The target was the KH-like domain of the GTPase Der from Parasynechococcus marenigrum.

Target sequence: RRVSTSVVNEVLKEALSWRSPPTTRGGRQGRLYYGTQVASRPPSFTLFVNDPKLFGDTYRRYVERQIREGLGFDGTPVKLYWRGKQ

Starting nanobody (VHH), numbered sequentially along the chain: EVQLVESGGGTVQPGGSLRLSCEVSGTFFRILAMGWDRQAPGKQRELVATIADDGELDYADSVKGRFAISRDKDKNTVYLEMNNLKPEDTAVYYCDVLSVNTVTGRPSFSWGQGTQVTVSS

Backbone model:
């Protein structure tokens, strides 16, 4: 099943509003610019961020849960790819 | 897709200032974020500054308070005002853009060719 990019970004925006990424000791905070679905078996999403290192494992699992629940993929593994500038 | 044209690099003395600019052109694109990275010889490329479409800013710790990013949405141009330059700021500075193709819906990062900034006495 494919989900529209606008719906993906609505769920991501809501997830970040409920729980912001933690701020690093240096004062930087993760920022998520855009998300899109890149595959459907399993549902897979690329998340475009300022710096993937600013998104720790705990926060990544939170976002994964919000995507799964918010987009109706309960009981389905979803994959998130965190892409920054390389 | 998109083309980036950078300008404004050069050689200055410590304490000096430079203003970099980068114009993004092309067809069928929408900008999500614009910014600058830099790479010194033998070092990894690092973020310098980013400005998102909604105006959110992100600066590397090493440049906070000295560099300012801004944009002109009408010209799809991003600027980097660099003040109080230090020898450690010497690097090739790359303009970058996160855009989405309005026909295909595919997002991508794109970079310019880079412009040299040298800070030496």
């Amino acid at each position: 099943r494919r989900v529209s990019t606008s719906v993906v970004n609505e769920v991501l925006k809501e997830a970040l509003s409920w729980r912001s990424p933690p701020t690093t000791r240096g004062g930087r905070q993760g920022r998520l610019y855009y998300g899109t679905q890149v595959a459907s078996r399993p549902p897979s999403f690329t998340l475009f961020v300022n710096d993937p290192k600013l998104f720790g494992d705990t926060y990544r699992r939170y976002v994964e849960r919000q995507i799964r629940e918010g987009l109706g993929f309960d009981g389905t593994p979803v994959k998130l790819y965190w892409r920054g500038k390389q | 897709e998109v083309q980036l044209v950078e300008s404004g690099g050069g050689t200055v003395q410590p304490g000096g200032s430079l203003r970099l600019s980068c114009e993004v052109s092309g067809t069928f694109f929408r900008i999500l974020a614009m910014g600058w990275d830099r790479q010194a010889p033998g070092k990894q490329r690092e973020l310098v500054a980013t400005i998102a479409d909604d105006g959110e800013l992100d600066y590397a710790d090493s440049v906070k308070g000295r560099f300012a990013i801004s944009r002109d949405k009408d010209k799809n141009t991003v600027y980097l005002e660099m003040n109080n330059l230090k020898p450690e700021d010497t690097a090739v500075y790359y303009c970058d853009v996160l855009s989405v193709n309005t026909v295909t819906g595919r997002p991508s990062f794109s970079w310019g060719q880079g412009t040299q900034v040298t800070v030496s006495s």

All structures and effects on binding described here were computed, and none has been tested by experiment.

The first variant combined L32W in the binder's CDR1 with V100T in CDR3. Both original residues rested against target Y34. Per the model, the pair probably lowered affinity sharply, and the starting design remained the running best. No reliable binding arrangement emerged. Tryptophan may have crowded the tyrosine, or threonine may have made a greasy contact too polar.

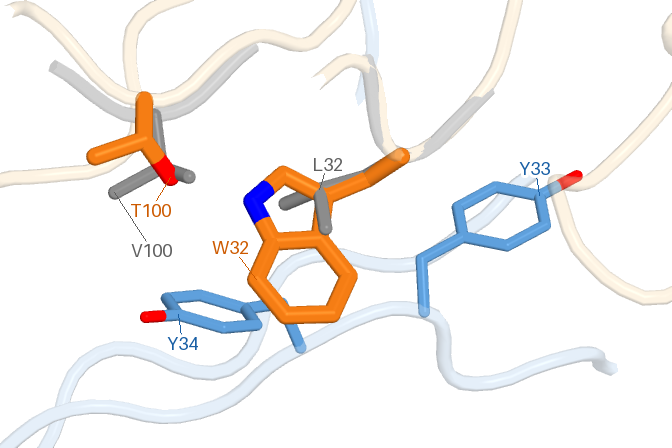
L32W and V100T laid onto the earlier pose, with old side chains in gray, new ones in orange, and target Y33 and Y34 in blue. In every panel, a dashed line is a polar contact in that particular model; the text counts only contacts that most of the models share.

P107F replaced a CDR3 proline that sat against target Y34 and F48. Carrying it, the binder was predicted to be much weaker than the running best. The variant could not be placed with confidence, perhaps because a phenyl ring was too large for the space beside those two aromatic residues.

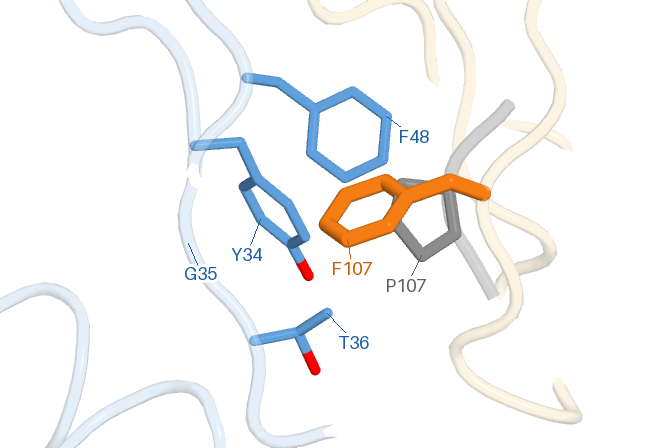
P107F overlaid on the earlier pose, beside target Y34, G35, T36 and F48.

Next came L57I with F109M. Binder L57 only grazed target R31, whereas F109 lay against target F48, G84 and K85. Honestly, this mutant looked like a big step backward in the prediction. Its position on the target was uncertain. Loss of the broad aromatic face at 109 seemed the likelier cause, although neither substitution was tried alone.

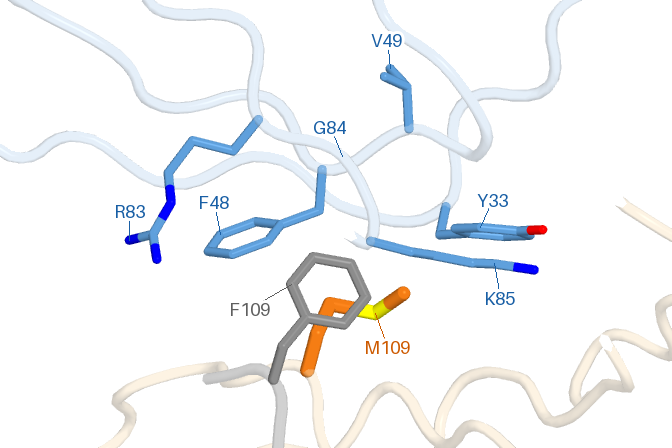
F109M among target Y33, F48, V49, R83, G84 and K85.

L32G and P107M changed two binder residues that touched target Y34, with the proline also reaching F48. The model indicated that they probably reduced affinity greatly, and it gave no dependable pose. Glycine removed a hydrophobic side chain and methionine lengthened a compact one, so either could have spoiled the fit around the tyrosine.

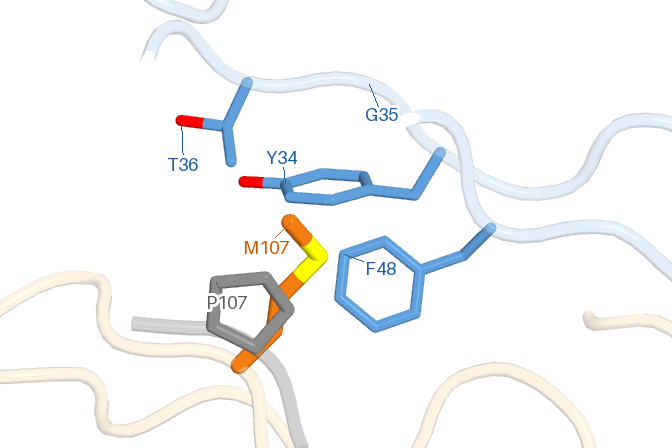
P107M placed on the earlier pose, near target Y34, G35, T36 and F48.

L98Y altered the CDR3 leucine that nestled against target Y33 and F48. With this substitution, the binder was expected to be far weaker than the running best. No trustworthy contacts could be read. A rigid ring tipped with a hydroxyl may have been a poor match for a site that accepted a branched, nonpolar side chain.

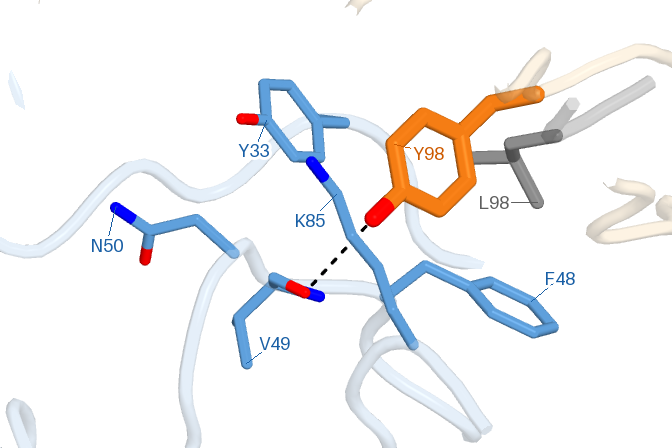
L98Y with target Y33, F48, V49, N50 and K85.

G105D put an aspartate in CDR3 where glycine had only brushed target Y34. As modelled, the mutant looked like an improvement, and it became the running best. D105 still made only glancing contact with that tyrosine, while binder D61 lost its contact with target G26. The contacts did not explain the gain.

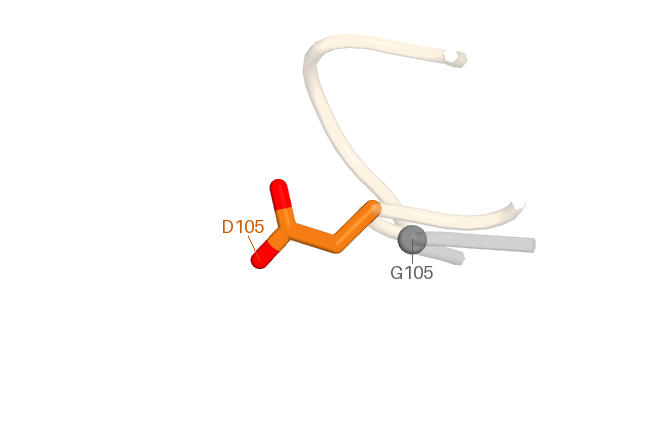
G105D, with no target residue close enough to be drawn.

On that background, F109E replaced the binder ring that lay across target F48, G84 and K85. According to the model, it probably lowered affinity, and it was not kept. No convincing pose was found. A nearby target lysine apparently gave the acidic side chain too little to make up for the lost aromatic packing.

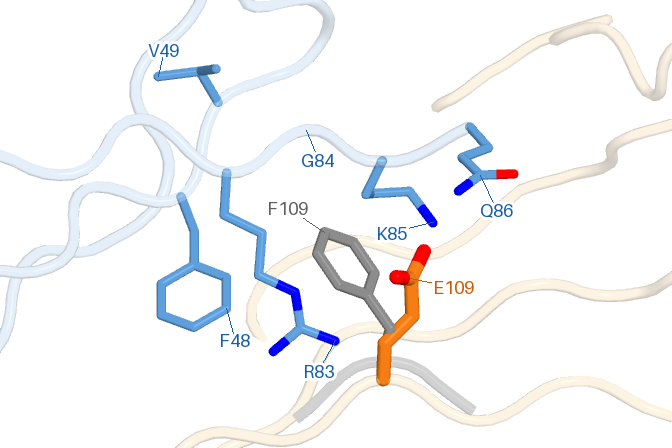
F109E beside target F48, V49, R83, G84, K85 and Q86.

D96E lengthened a CDR3 aspartate that pressed against target K85 and formed a salt bridge with it. Carrying D96E, the binder was computed to be much weaker than the running best, and its placement became unreliable. Because the charge was unchanged, the result suggested that this site depended on the reach and geometry of the shorter side chain.

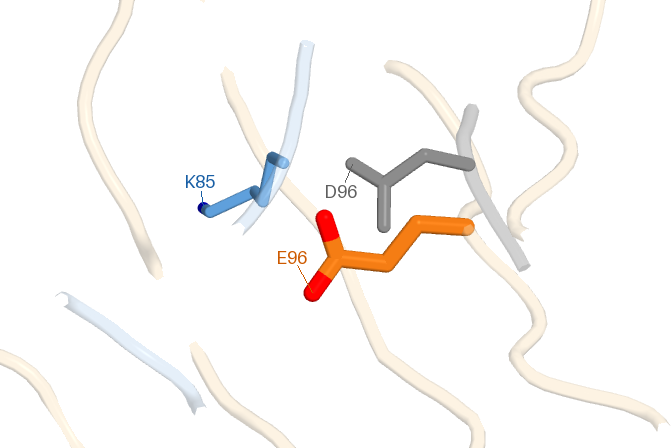
D96E next to target K85.

D58L was paired with L98G. Binder D58, in CDR2, had a salt bridge to target R28 and a hydrogen bond to N50, and binder L98 touched target Y33 and F48. Frankly, the modelled mutant looked like a major setback. It had no well-defined pose. The pair removed both a charge partner and a hydrophobic contact, and their shares of the damage could not be separated.

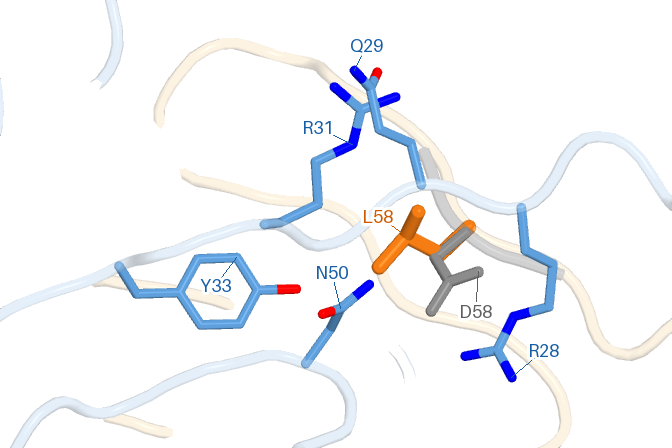
D58L superimposed on the earlier pose, with target R28, Q29, R31, Y33 and N50.

L32N exchanged the binder leucine on target Y34 for a polar residue of similar size. Per the model, it probably cut affinity substantially, leaving no credible binding arrangement. This substitution isolated position 32 and suggested that the tyrosine needed a nonpolar partner there.

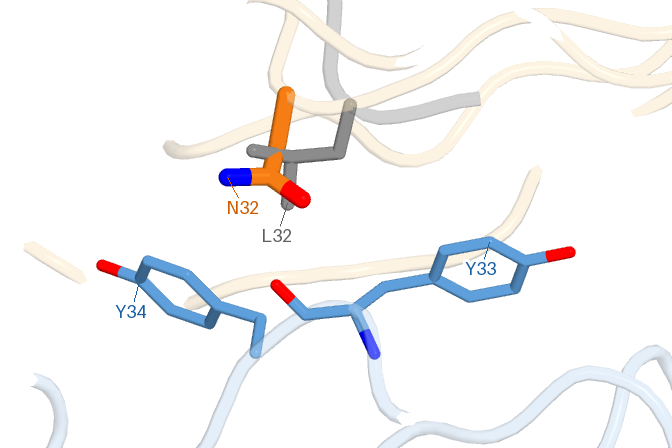
L32N beside target Y33 and Y34.

E56W and F109W introduced tryptophans into CDR2 and CDR3. Binder E56 had leaned on target R31 and formed a salt bridge with it, and binder F109 had covered target F48, G84 and K85. With both substitutions, the binder was predicted to be far stronger than the running best, and both were carried forward.

Binder W56 lay against target R31, whose salt bridge passed to binder D54. W109 contacted target Y33, G84 and K85 and hydrogen-bonded to the G84 backbone, while binder A52 eased away from target Y33. The larger rings plausibly covered more surface while the arginine kept a charge partner, but neither could be credited alone.

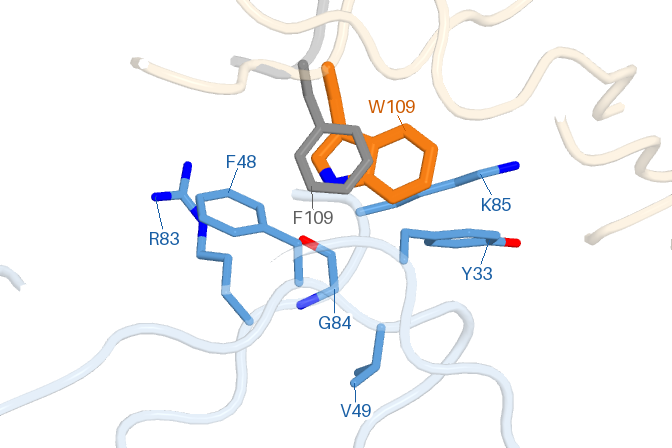
F109W among target Y33, F48, V49, R83, G84 and K85.

L32K and D54S then changed the binder's leucine on target Y34 and its new salt-bridge partner for target R31. Honestly, the mutant looked like a large predicted step backward. K32 still lay against the tyrosine, but S54 scarcely reached the arginine. Binder R30 and T50 gained hydrogen bonds to target Y34 and K85, respectively, and binder A52 returned to target Y33. These apparently did not offset the lost salt bridge, the added charge at 32, or both.

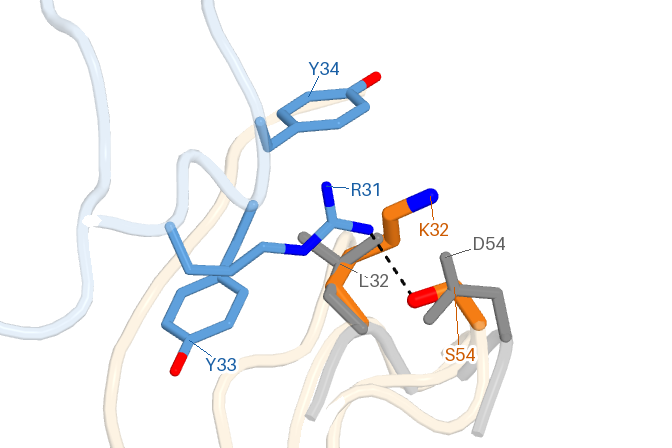
L32K and D54S with target R31, Y33 and Y34.

L98H revisited the binder leucine against target Y33 and F48. By the model's estimate, it probably lowered affinity steeply, and the complex could not be resolved with confidence. As with tyrosine, a ring bearing polar atoms seemed unable to stand in for leucine on this hydrophobic patch.

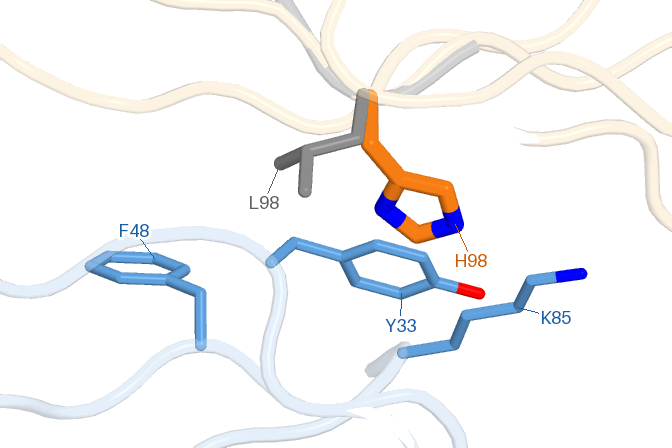
L98H laid onto the earlier pose, near target Y33, F48 and K85.

D58Y replaced the binder aspartate that paired with target R28. Carrying it, the binder was expected to be much weaker than the running best. The nanobody adopted a different pose, with Y58 against target Y33. The acidic side chain may have helped to set the original orientation, which a new aromatic contact could not do.

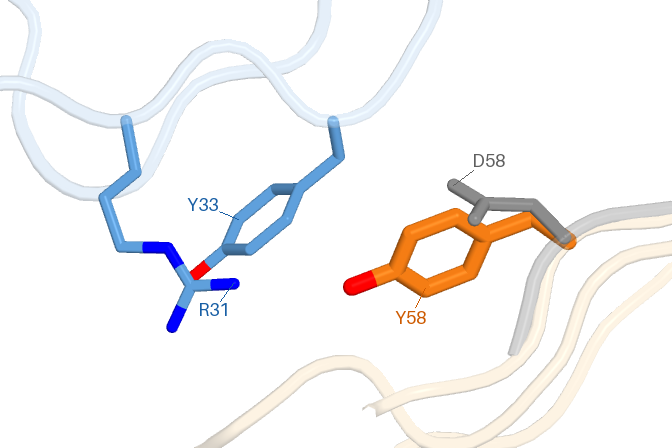
D58Y near target R31 and Y33, with the old binder laid onto the new pose.

R30K and A52V altered two peripheral binder residues: R30 skimmed target Y34, and A52 skimmed target R31 and Y33. In the prediction, this mutant looked like a step backward. V52 settled against target Y33, while K30 held no consistent contact. Added packing therefore did not guarantee a gain, and the contacts left the cause unclear.

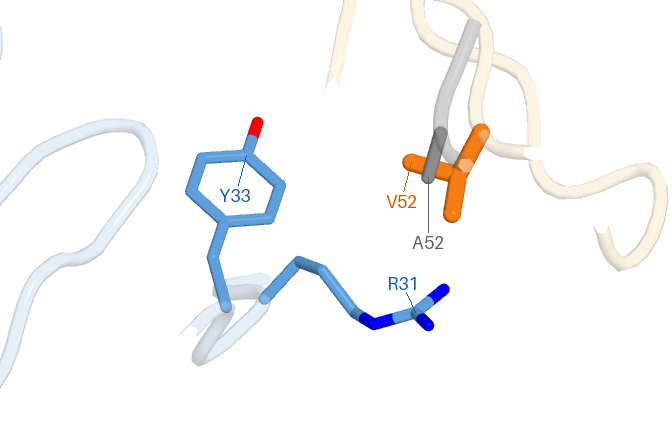
A52V beside target R31 and Y33.

D54R reversed the charge of the binder residue salt-bridged to target R31. Per the model, it probably lowered affinity. R54 found no stable partner, although binder A52 and W56 gained contact with target Y33 and binder K64 hydrogen-bonded to the backbone of target G26. Together with the variant containing D54S, this suggested that a negative charge at 54 was useful.

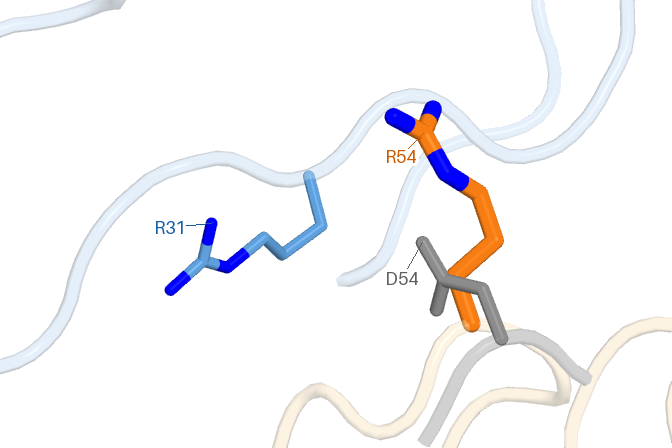
D54R near target R31.

D58N and D105S neutralized two binder aspartates. The first paired with target R28, and the second lightly touched target T5, Y34 and T36. With these substitutions, the binder was computed to be far weaker than the running best. The pose changed, leaving N58 just within reach of target Y33 and S105 without a lasting contact. The shift recalled D58Y and pointed to the lost charge at 58, though D105S may have contributed.

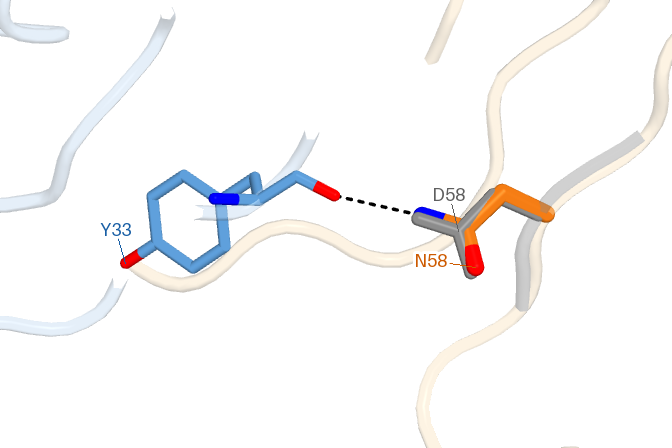
D58N beside target Y33, with the old binder overlaid on the new pose.

D58E came with P107A. Binder D58 formed the salt bridge to target R28, and binder P107 sat against target Y34, T36 and F48. As modelled, the mutant looked like an improvement, and it became the running best. E58 kept the salt bridge and hydrogen-bonded to target N50. A107 still touched target Y34 and F48, and binder D105 gained a backbone hydrogen bond with target Y34. Glutamate's reach or a less constrained CDR3 may have helped, but the two substitutions were not tested separately.

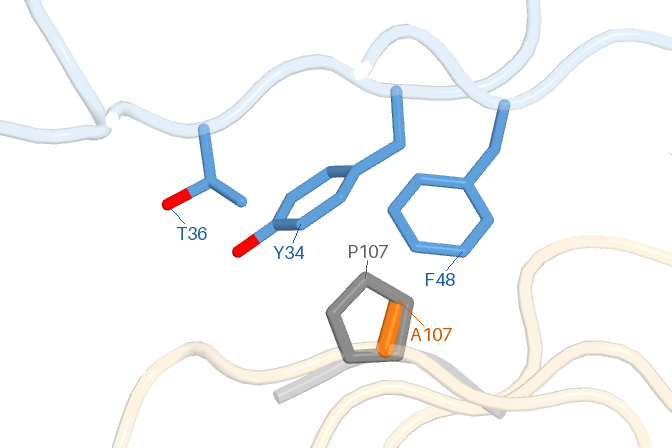
P107A with target Y34, T36 and F48.

That variant was the overall best. It carried E56W, D58E, G105D, P107A and F109W, had a confidently modelled interface, and was predicted to bind far better than the starting design.

Final sequence: EVQLVESGGGTVQPGGSLRLSCEVSGTFFRILAMGWDRQAPGKQRELVATIADDGWLEYADSVKGRFAISRDKDKNTVYLEMNNLKPEDTAVYYCDVLSVNTVTDRASWSWGQGTQVTVSS

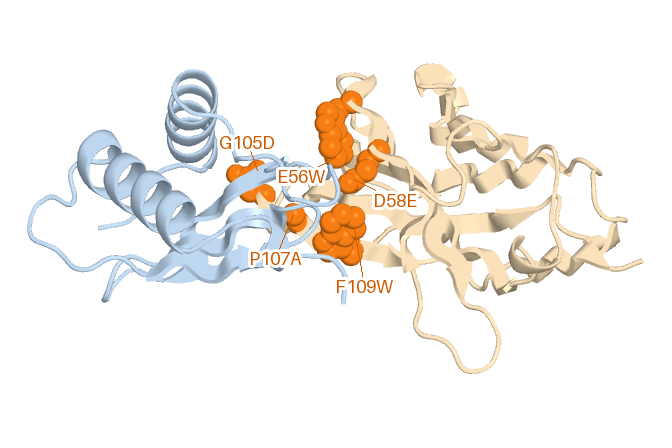
The whole final complex, with the target in pale blue, the binder in pale orange, and side chains that differ from the start as orange spheres.

The predictions favored a binder that met target Y33, Y34 and F48 with small or medium nonpolar side chains, supplied here by L32, A33, L98, V100 and A107. They also favored a large aromatic residue at binder position 109. Target K85 was held by packing from binder W109 and W111 and by salt bridges from D37 and D96.

The target's arginines called for acidic partners, with binder E58 facing R28 and binder D54 facing R31, against which binder W56 also lay. Aspartate at binder position 105 was the only substitution to improve the prediction on its own, and in the final model it hydrogen-bonded to target T5.

The predictions argued against a polar residue at binder position 32, polar rings at 98, bulk at 107, loss of the ring at 109, and loss of negative charge at 54 or 58. Even a conservative exchange depended on its site: glutamate in place of aspartate belonged to the best design at 58 but was strongly disfavored at 96.